Side-chain edits in a minibinder against a response regulator

The target came from a Desulfovibrionaceae response regulator with CheY-like receiver, AAA-type ATPase and DNA-binding domains, and may represent a single domain of that protein. Its site combined a helical surface with neighboring loops, mixing charged, polar and hydrophobic side chains.

Target sequence: MKCAGATLVIAERNANIRELLRREFGREGYAVLTAGSGAEVLALLAAPASADLLVLDAEIDDPEGGSLVPHVTRLYPLLPVVLHVFPGFEAEAGATGAVRVEKEGDFERLKRTVRRVLGECGAG

Starting binder, 63 residues: NPTADEILALKNGFNPQKQRMLERFFKTVAELAAEEREGKGDAMTDQEILQITLDYAEDFARQ

Predicted structure:
């Protein structure tokens, strides 16, 4: 697993919030690819460039409906998924493999969680 | 400002936790814009800050 200089896919339906997230994680030193839909997520993940982690807003659905998490996990079982959720979000059983981060208004907990998940690869 | 009015209308229907989150989000976006103004990059305008905040509030309203 690679930790430093990681490539993130960040999926957020709203173009303005998506650009804000791209800037925030870019400032952390990540290479950032963004997606506005489940179809765009799947297209990015199928491309030859490797993603090291998916940051997924829970409102991004599978193109066929429902949560995208089971679809991504089935196709990319080694890809860490960080699911960004509003408080009170009810996870489906198939989504329990994603690391959940509740939205708090700022992005500090999200950033810490991404670093922690990527740092678990053992790099010093 | 019609965008600010719409944000306030949605916020007034939220429970206290959602209100605090929306306020924190607005402050966060405004602070990031201020930092960008001090740098050499393009900074978000006040209207863009309001639109992003409204978008966030609308996401809450759907939950």
């Amino acid at each position: 697993m690679k930790c430093a200089g990681a490539t993130l896919v960040i999926a957020e339906r709203n173009a303005n919030i998506r650009e804000l997230l791209r800037r925030e994680f870019g400032r952390e030193g990540y290479a950032v690819l963004t997606a506005g839909s489940g179809a765009e997520v799947l297209a990015l993940l199928a491309a030859p460039a490797s993603a090291d982690l998916l940051v997924l807003d829970a409102e991004i659905d599978d193109p066929e409906g429902g949560s995208l998490v089971p679809h991504v996990t089935r196709l990319y079982p080694l890809l860490p998924v960080v699911l960004h959720v509003f408080p009170g979000f009810e996870a489906e059983a198939g989504a329990t493999g994603a690391v959940r981060v509740e939205k708090e208004g700022d992005f500090e907990r999200l950033k810490r969680t991404v670093r922690r998940v990527l740092g678990e690869c053992g790099a010093g | 400002n019609p965008t600010a009015d719409e944000i306030l209308a949605l916020k007034n229907g939220f429970n206290p936790q959602k209100q605090r989150m929306l306020e924190r989000f607005f402050k966060t976006v405004a602070e990031l814009a201020a930092e960008e103004r001090e740098g050499k990059g393009d900074a978000m305008t006040d209207q863009e800050i309001l639109q992003i905040t409204l978008d966030y509030a609308e996401d809450f309203a759907r939950q």

The binder faced the site mainly with its second and third helices. Each variant was made from, and compared with, the best design up to that point, called the parent sequence. All structures and binding outcomes were computed rather than measured.

The first edit, Q17W, replaced a glutamine in the binder's second helix that rested against target P87. Predicted binding was much weaker. The variant could not be placed reliably on the target, so its contacts were unknown, but a rigid indole may have been too bulky beside the proline.

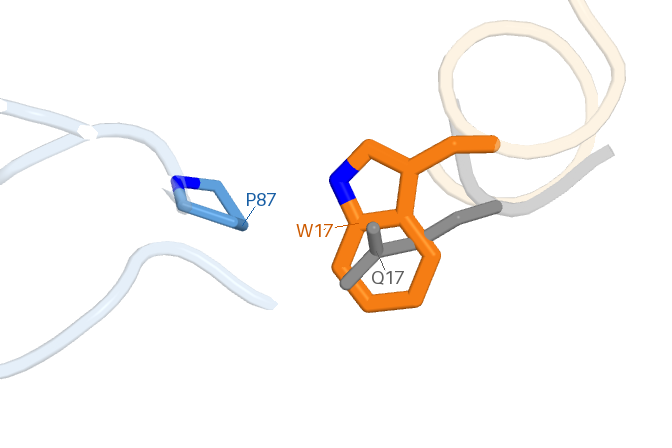
Binder edit Q17W near target P87, with the old side chain gray, the new one orange and target residues blue. Each close-up shows one of several predicted models, with close polar atoms joined by dashes; the description keeps to bonds found in a majority of the models.

Farther along that helix, F25M exchanged a phenylalanine that lay against target L20 and G105 for methionine. This variant came out behind in the prediction. M25 touched target G105 and F107 and made a backbone hydrogen bond to G105, but no longer reached L20. A flexible chain probably filled this space less well than a flat ring.

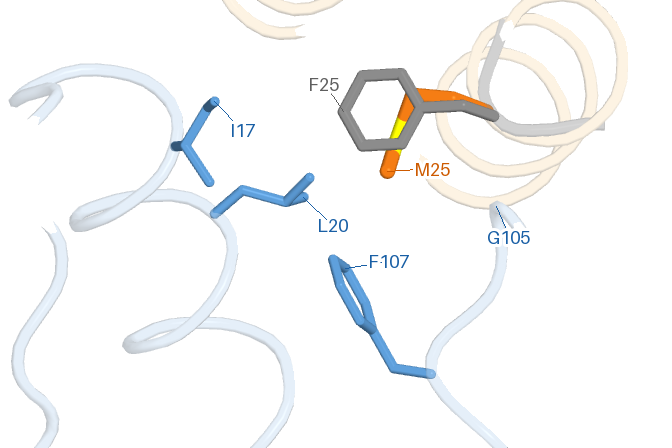
Binder edit F25M among target I17, L20, G105 and F107.

F25H put histidine in place of the same phenylalanine, beside target L20 and G105. It fell far behind in the prediction, and no dependable bound arrangement emerged. Histidine is smaller and more polar, so together with the methionine result this suggested a need for both ring shape and hydrophobic surface.

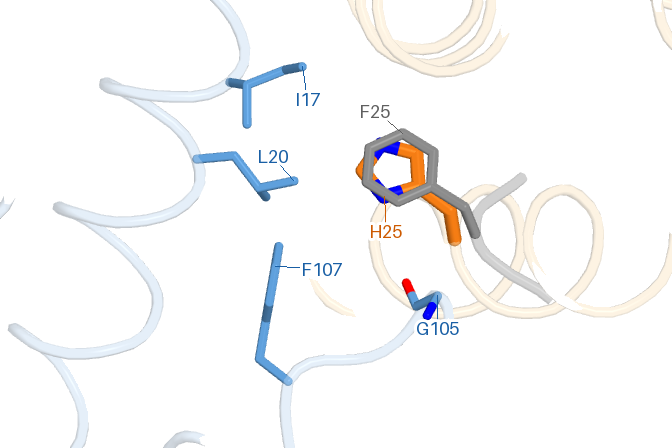
Binder edit F25H with target I17, L20, G105 and F107.

In the third helix, D59Q neutralized an aspartate that formed a salt bridge with target R13 and touched F86, while lying close to the target's acidic E12 and E59. Predicted binding was stronger, and the variant became the parent sequence. Binder Q59 kept the F86 contact and hydrogen-bonded to target E12 and K103. Relief of charge repulsion, along with these bonds, apparently outweighed the lost salt bridge.

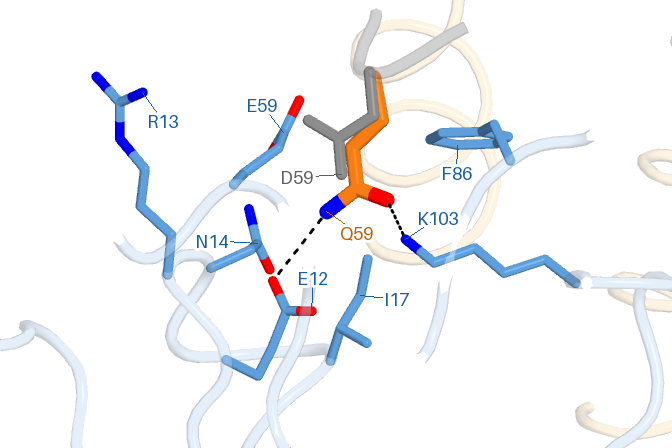
Binder edit D59Q with nearby target residues, including E12, R13, E59, F86 and K103.

Q59R then replaced that glutamine, the partner of target E12, K103 and F86, with arginine. The prediction put it far behind and gave no trustworthy complex. Although a positive charge might seem suited to acidic neighbors, target R13 and K103 were also close, and the long arginine may have met both repulsion and crowding.

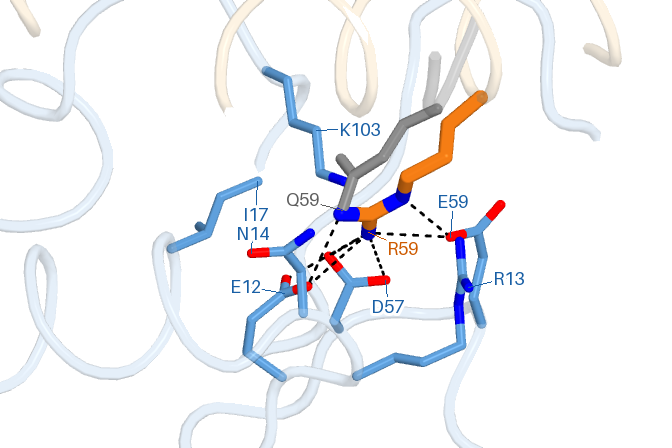
Binder edit Q59R with target residues including E12, R13, D57, E59 and K103.

L32W enlarged a second-helix leucine that touched target R27. Predicted binding was weaker. The tryptophan lay against target L20 and R23 instead, while binder F25 lost contact with target F107 and binder Q63 lost its hydrogen bond to target E59. Accommodating the large ring may have disturbed the fit elsewhere.

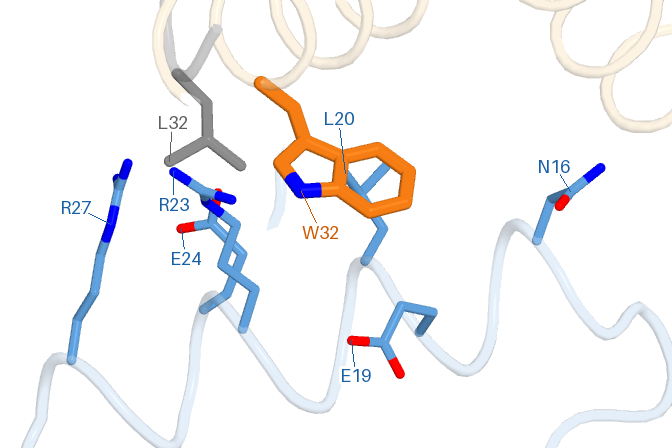
Binder edit L32W with target residues including L20, R23, E24 and R27.

I52S placed serine at a third-helix position where isoleucine contacted target N16, I17 and L20. The variant came out behind in the prediction. Serine only grazed N16 and I17, suggesting that a short polar side chain left this patch of the target poorly covered.

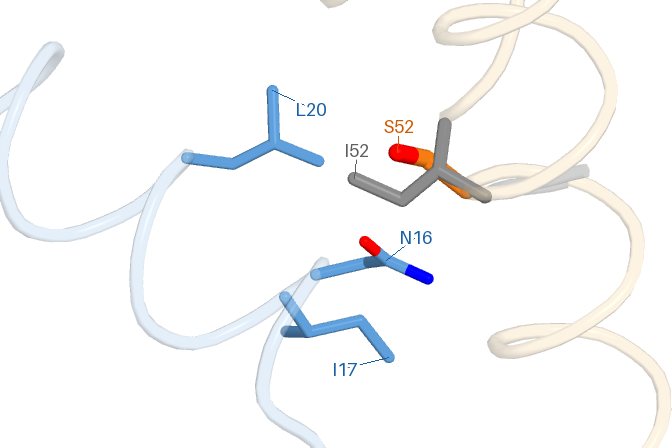
Binder edit I52S opposite target N16, I17 and L20.

One turn away, D55R replaced an aspartate that hydrogen-bonded to target N14 and N16. Predicted binding was far weaker, with no reliable placement of the binder. A compact carboxylate can accept hydrogen bonds from asparagines, whereas arginine is a long donor and probably could not reproduce that arrangement.

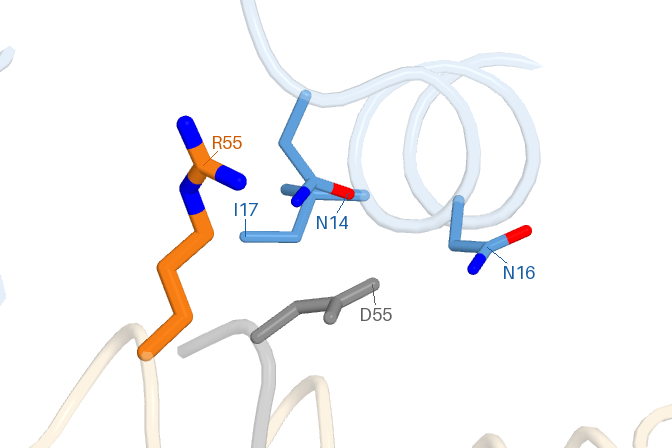
Binder edit D55R beside target N14, N16 and I17.

In the loop between the binder's second and third helices, M44F changed a methionine that only brushed target L20 and R23. This variant came out far ahead in the prediction and was carried forward. F44 packed against target E19, L20 and R23, and binder V29 also reached L20, although binder I52 lost contact with target I17 and L20. The broad ring likely covered the leucine and the nonpolar stems of its charged neighbors better than methionine had.

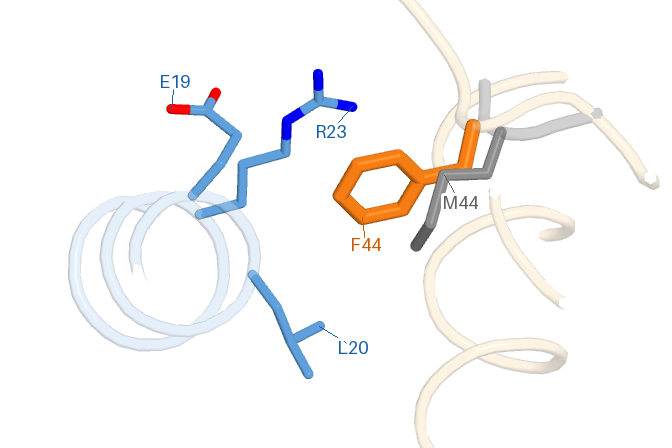
Binder edit M44F with target E19, L20 and R23.

The adjacent edit A43V enlarged an alanine that made only glancing contact with target R23. Predicted binding was much weaker. Valine touched R23 just as lightly, so the contacts did not explain the result. One possibility was that its branched side chain restricted the shape of the loop.

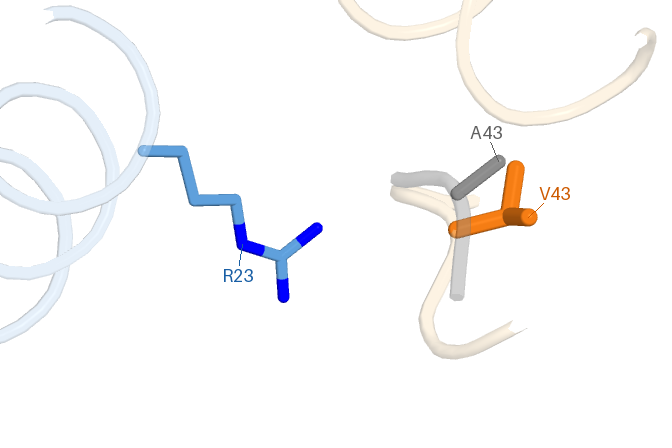
Binder edit A43V near target R23.

F44Q substituted glutamine for the ring lying on target E19, L20 and R23. The variant finished far behind in the prediction. Q44 made no lasting contact with the target, and the backbone hydrogen bond from binder D42 to target R23 disappeared. With methionine also inferior here, a large hydrophobic ring seemed to hold this loop against the target best.

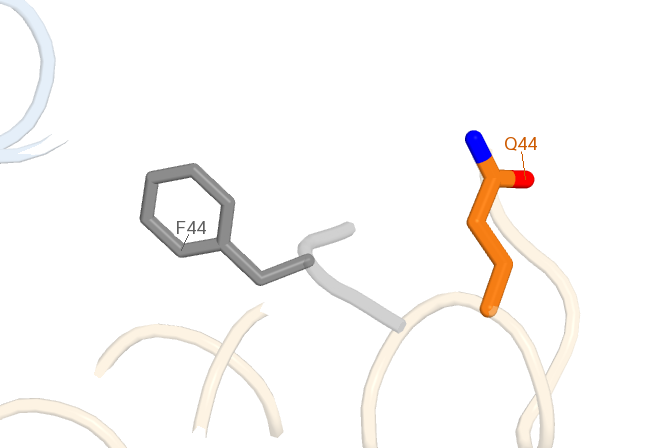
Binder edit F44Q, with the old binder laid onto the new pose and no target residue close enough to draw.

A43E/I52L changed both the loop alanine that skimmed target R23 and the isoleucine that now touched only target N16. Predicted binding was far weaker. E43 found no steady partner, and although L52 contacted target N16 and I17, binder F44 lost its contact with target E19. A disturbed loop would agree with the A43V result, but the effects of the two edits could not be separated.

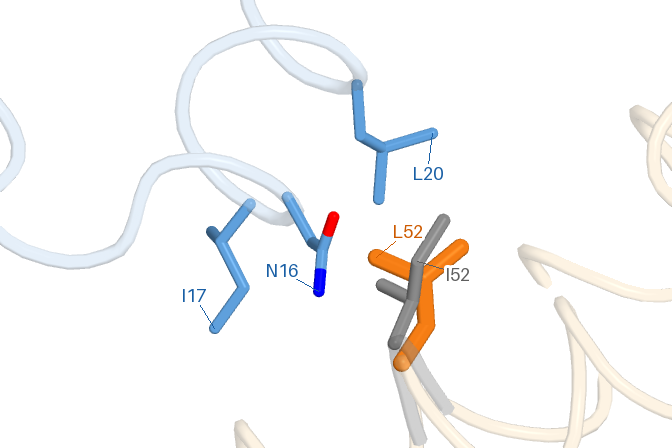
Binder edit I52L, from A43E/I52L, with target N16, I17 and L20.

G41E added an acidic side chain at a loop glycine that had no consistent contact with the target. It came out ahead in the prediction and joined D59Q and M44F in the parent sequence. E41 formed a salt bridge with target R27. The gain probably came from adding a complementary charge while leaving the other contacts intact.

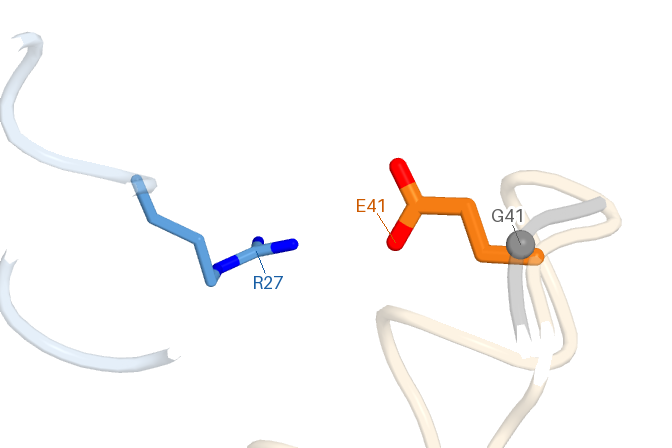
Binder edit G41E near target R27.

E36N replaced a second-helix glutamate, salt-bridged to target R23, with a shorter neutral residue. Predicted binding became much weaker. N36 had no stable target contact, binder F25 lost target L20 and F107, and binder T28 also lost F107. The salt bridge may therefore have helped to position the helix as well as supplying attraction.

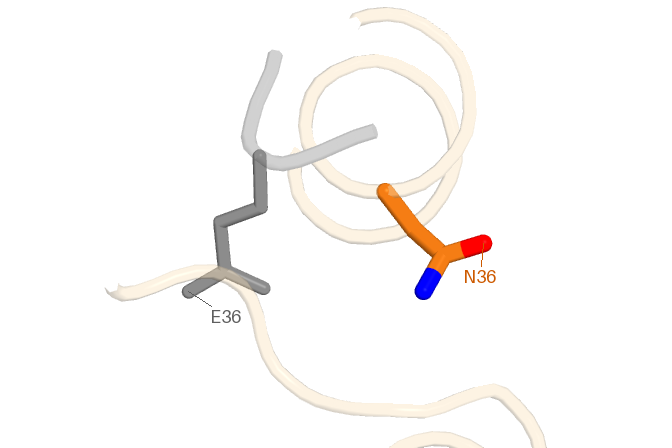
Binder edit E36N, with the old binder superimposed on the new pose and no target residue near enough to show.

R24K/F60Y altered an arginine that hydrogen-bonded to the backbone of target E104 and touched G105, together with a phenylalanine resting on target F86. Predicted binding was about the same, and the parent sequence was retained. K24 touched target G105 and formed a salt bridge with D106, while Y60 stayed against F86. The new bridge may have offset lost contacts, including that of binder F25 with target F107, but neither edit was tested alone.

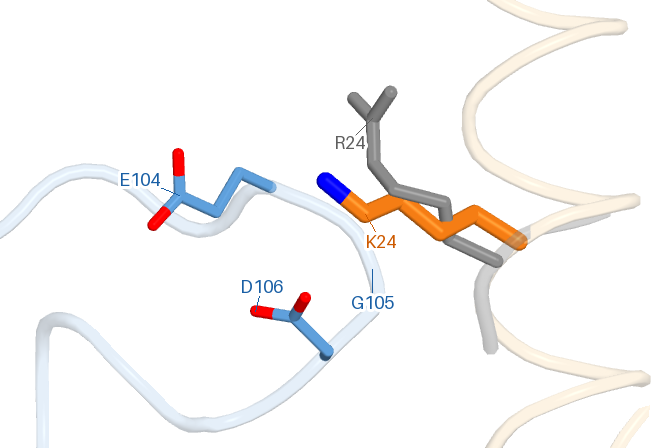
Binder edit R24K, from R24K/F60Y, with target E104, G105 and D106.

Q17K returned to the glutamine beside target P87. The variant came out roughly level in the prediction and was not carried forward. Lysine preserved the proline contact. Set beside Q17W, this suggested that the position tolerated a slender, flexible side chain more readily than a bulky ring.

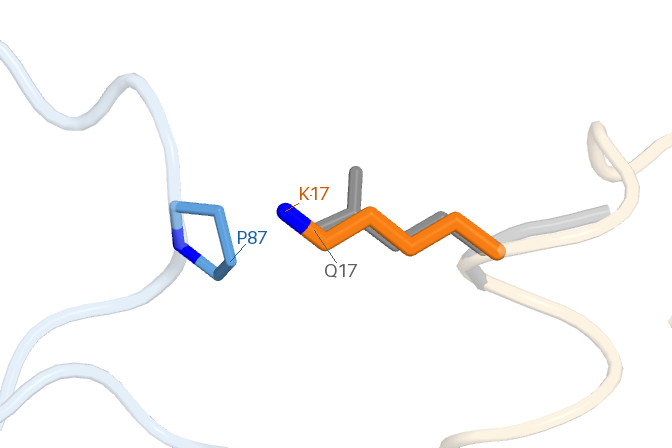
Binder edit Q17K beside target P87.

M21F introduced a ring where a second-helix methionine fitted against target P87, K103 and E104. The prediction placed it far behind. F21 touched the same residues, so the local contacts offered no explanation, although binder L32 lost target R23 and binder Q63 lost its hydrogen bond to target E59. The stiffer side chain may have shifted the binder on the site.

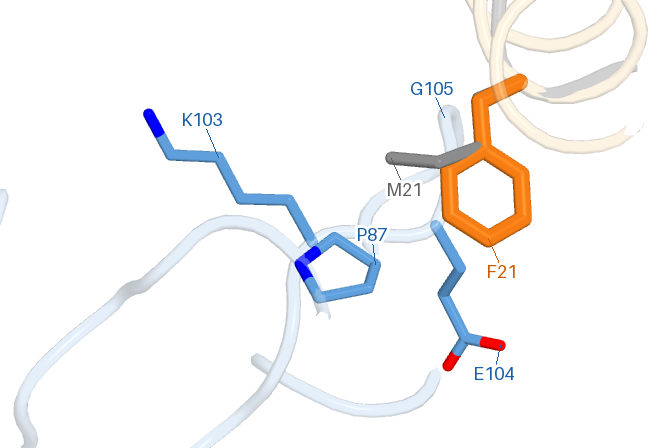
Binder edit M21F with target P87, K103, E104 and G105.

T28R/F60L changed a second-helix threonine that touched target F107 and the third-helix phenylalanine on target F86. Predicted binding was stronger, and both edits were kept. R28 contacted target E24, D106 and F107 and formed a salt bridge with E24, despite lying near the positive K111 of the target. L60 maintained the F86 contact. The added salt bridge was a plausible contributor, but neither edit could be credited separately.

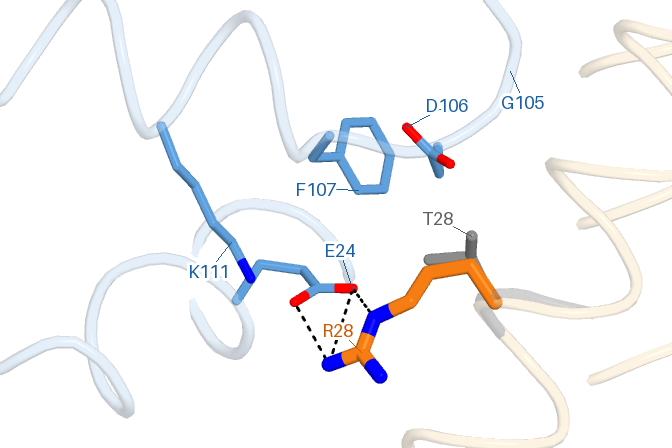
Binder edit T28R, from T28R/F60L, with target E24, G105, D106, F107 and K111.

The best design overall thus carried T28R/G41E/M44F/D59Q/F60L. Its interface was modelled with confidence, and its predicted binding was far stronger than that of the starting binder.

Final sequence: NPTADEILALKNGFNPQKQRMLERFFKRVAELAAEEREGKEDAFTDQEILQITLDYAEQLARQ

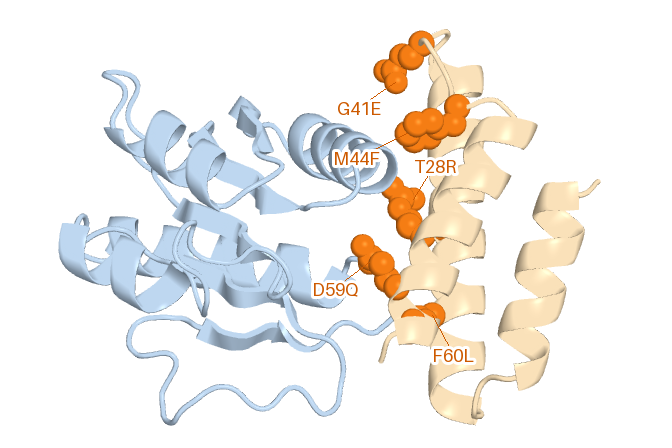
The whole final complex, with the target pale blue, the binder pale orange and side chains that differ from the start as orange spheres.

Taken together, the predictions favored a binder that covered the region around target L20 with hydrophobic rings. Phenylalanine was preferred at binder position 25, which also reached target G105 and F107, and at position 44, which lay across target E19, L20 and R23. Around these, the binder did better with flexible M21 against the target's loops, moderately sized L32 and nonpolar I52 than with the replacements tried.

The favored polar residues matched their local surroundings. Binder E36 and E41 paired with target R23 and R27, and binder D55 hydrogen-bonded to target N14 and N16. Among the mixed charges near target E12, neutral Q59 on the binder was preferred to either aspartate or arginine. Binder R28, facing target E24, and L60, on target F86, were favored as a pair. The predictions argued against bulky rings at binder positions 17, 21 and 32, polar replacements at 25, 44 and 52, arginine at 55 or 59, valine in place of A43, and loss of the acid at 36.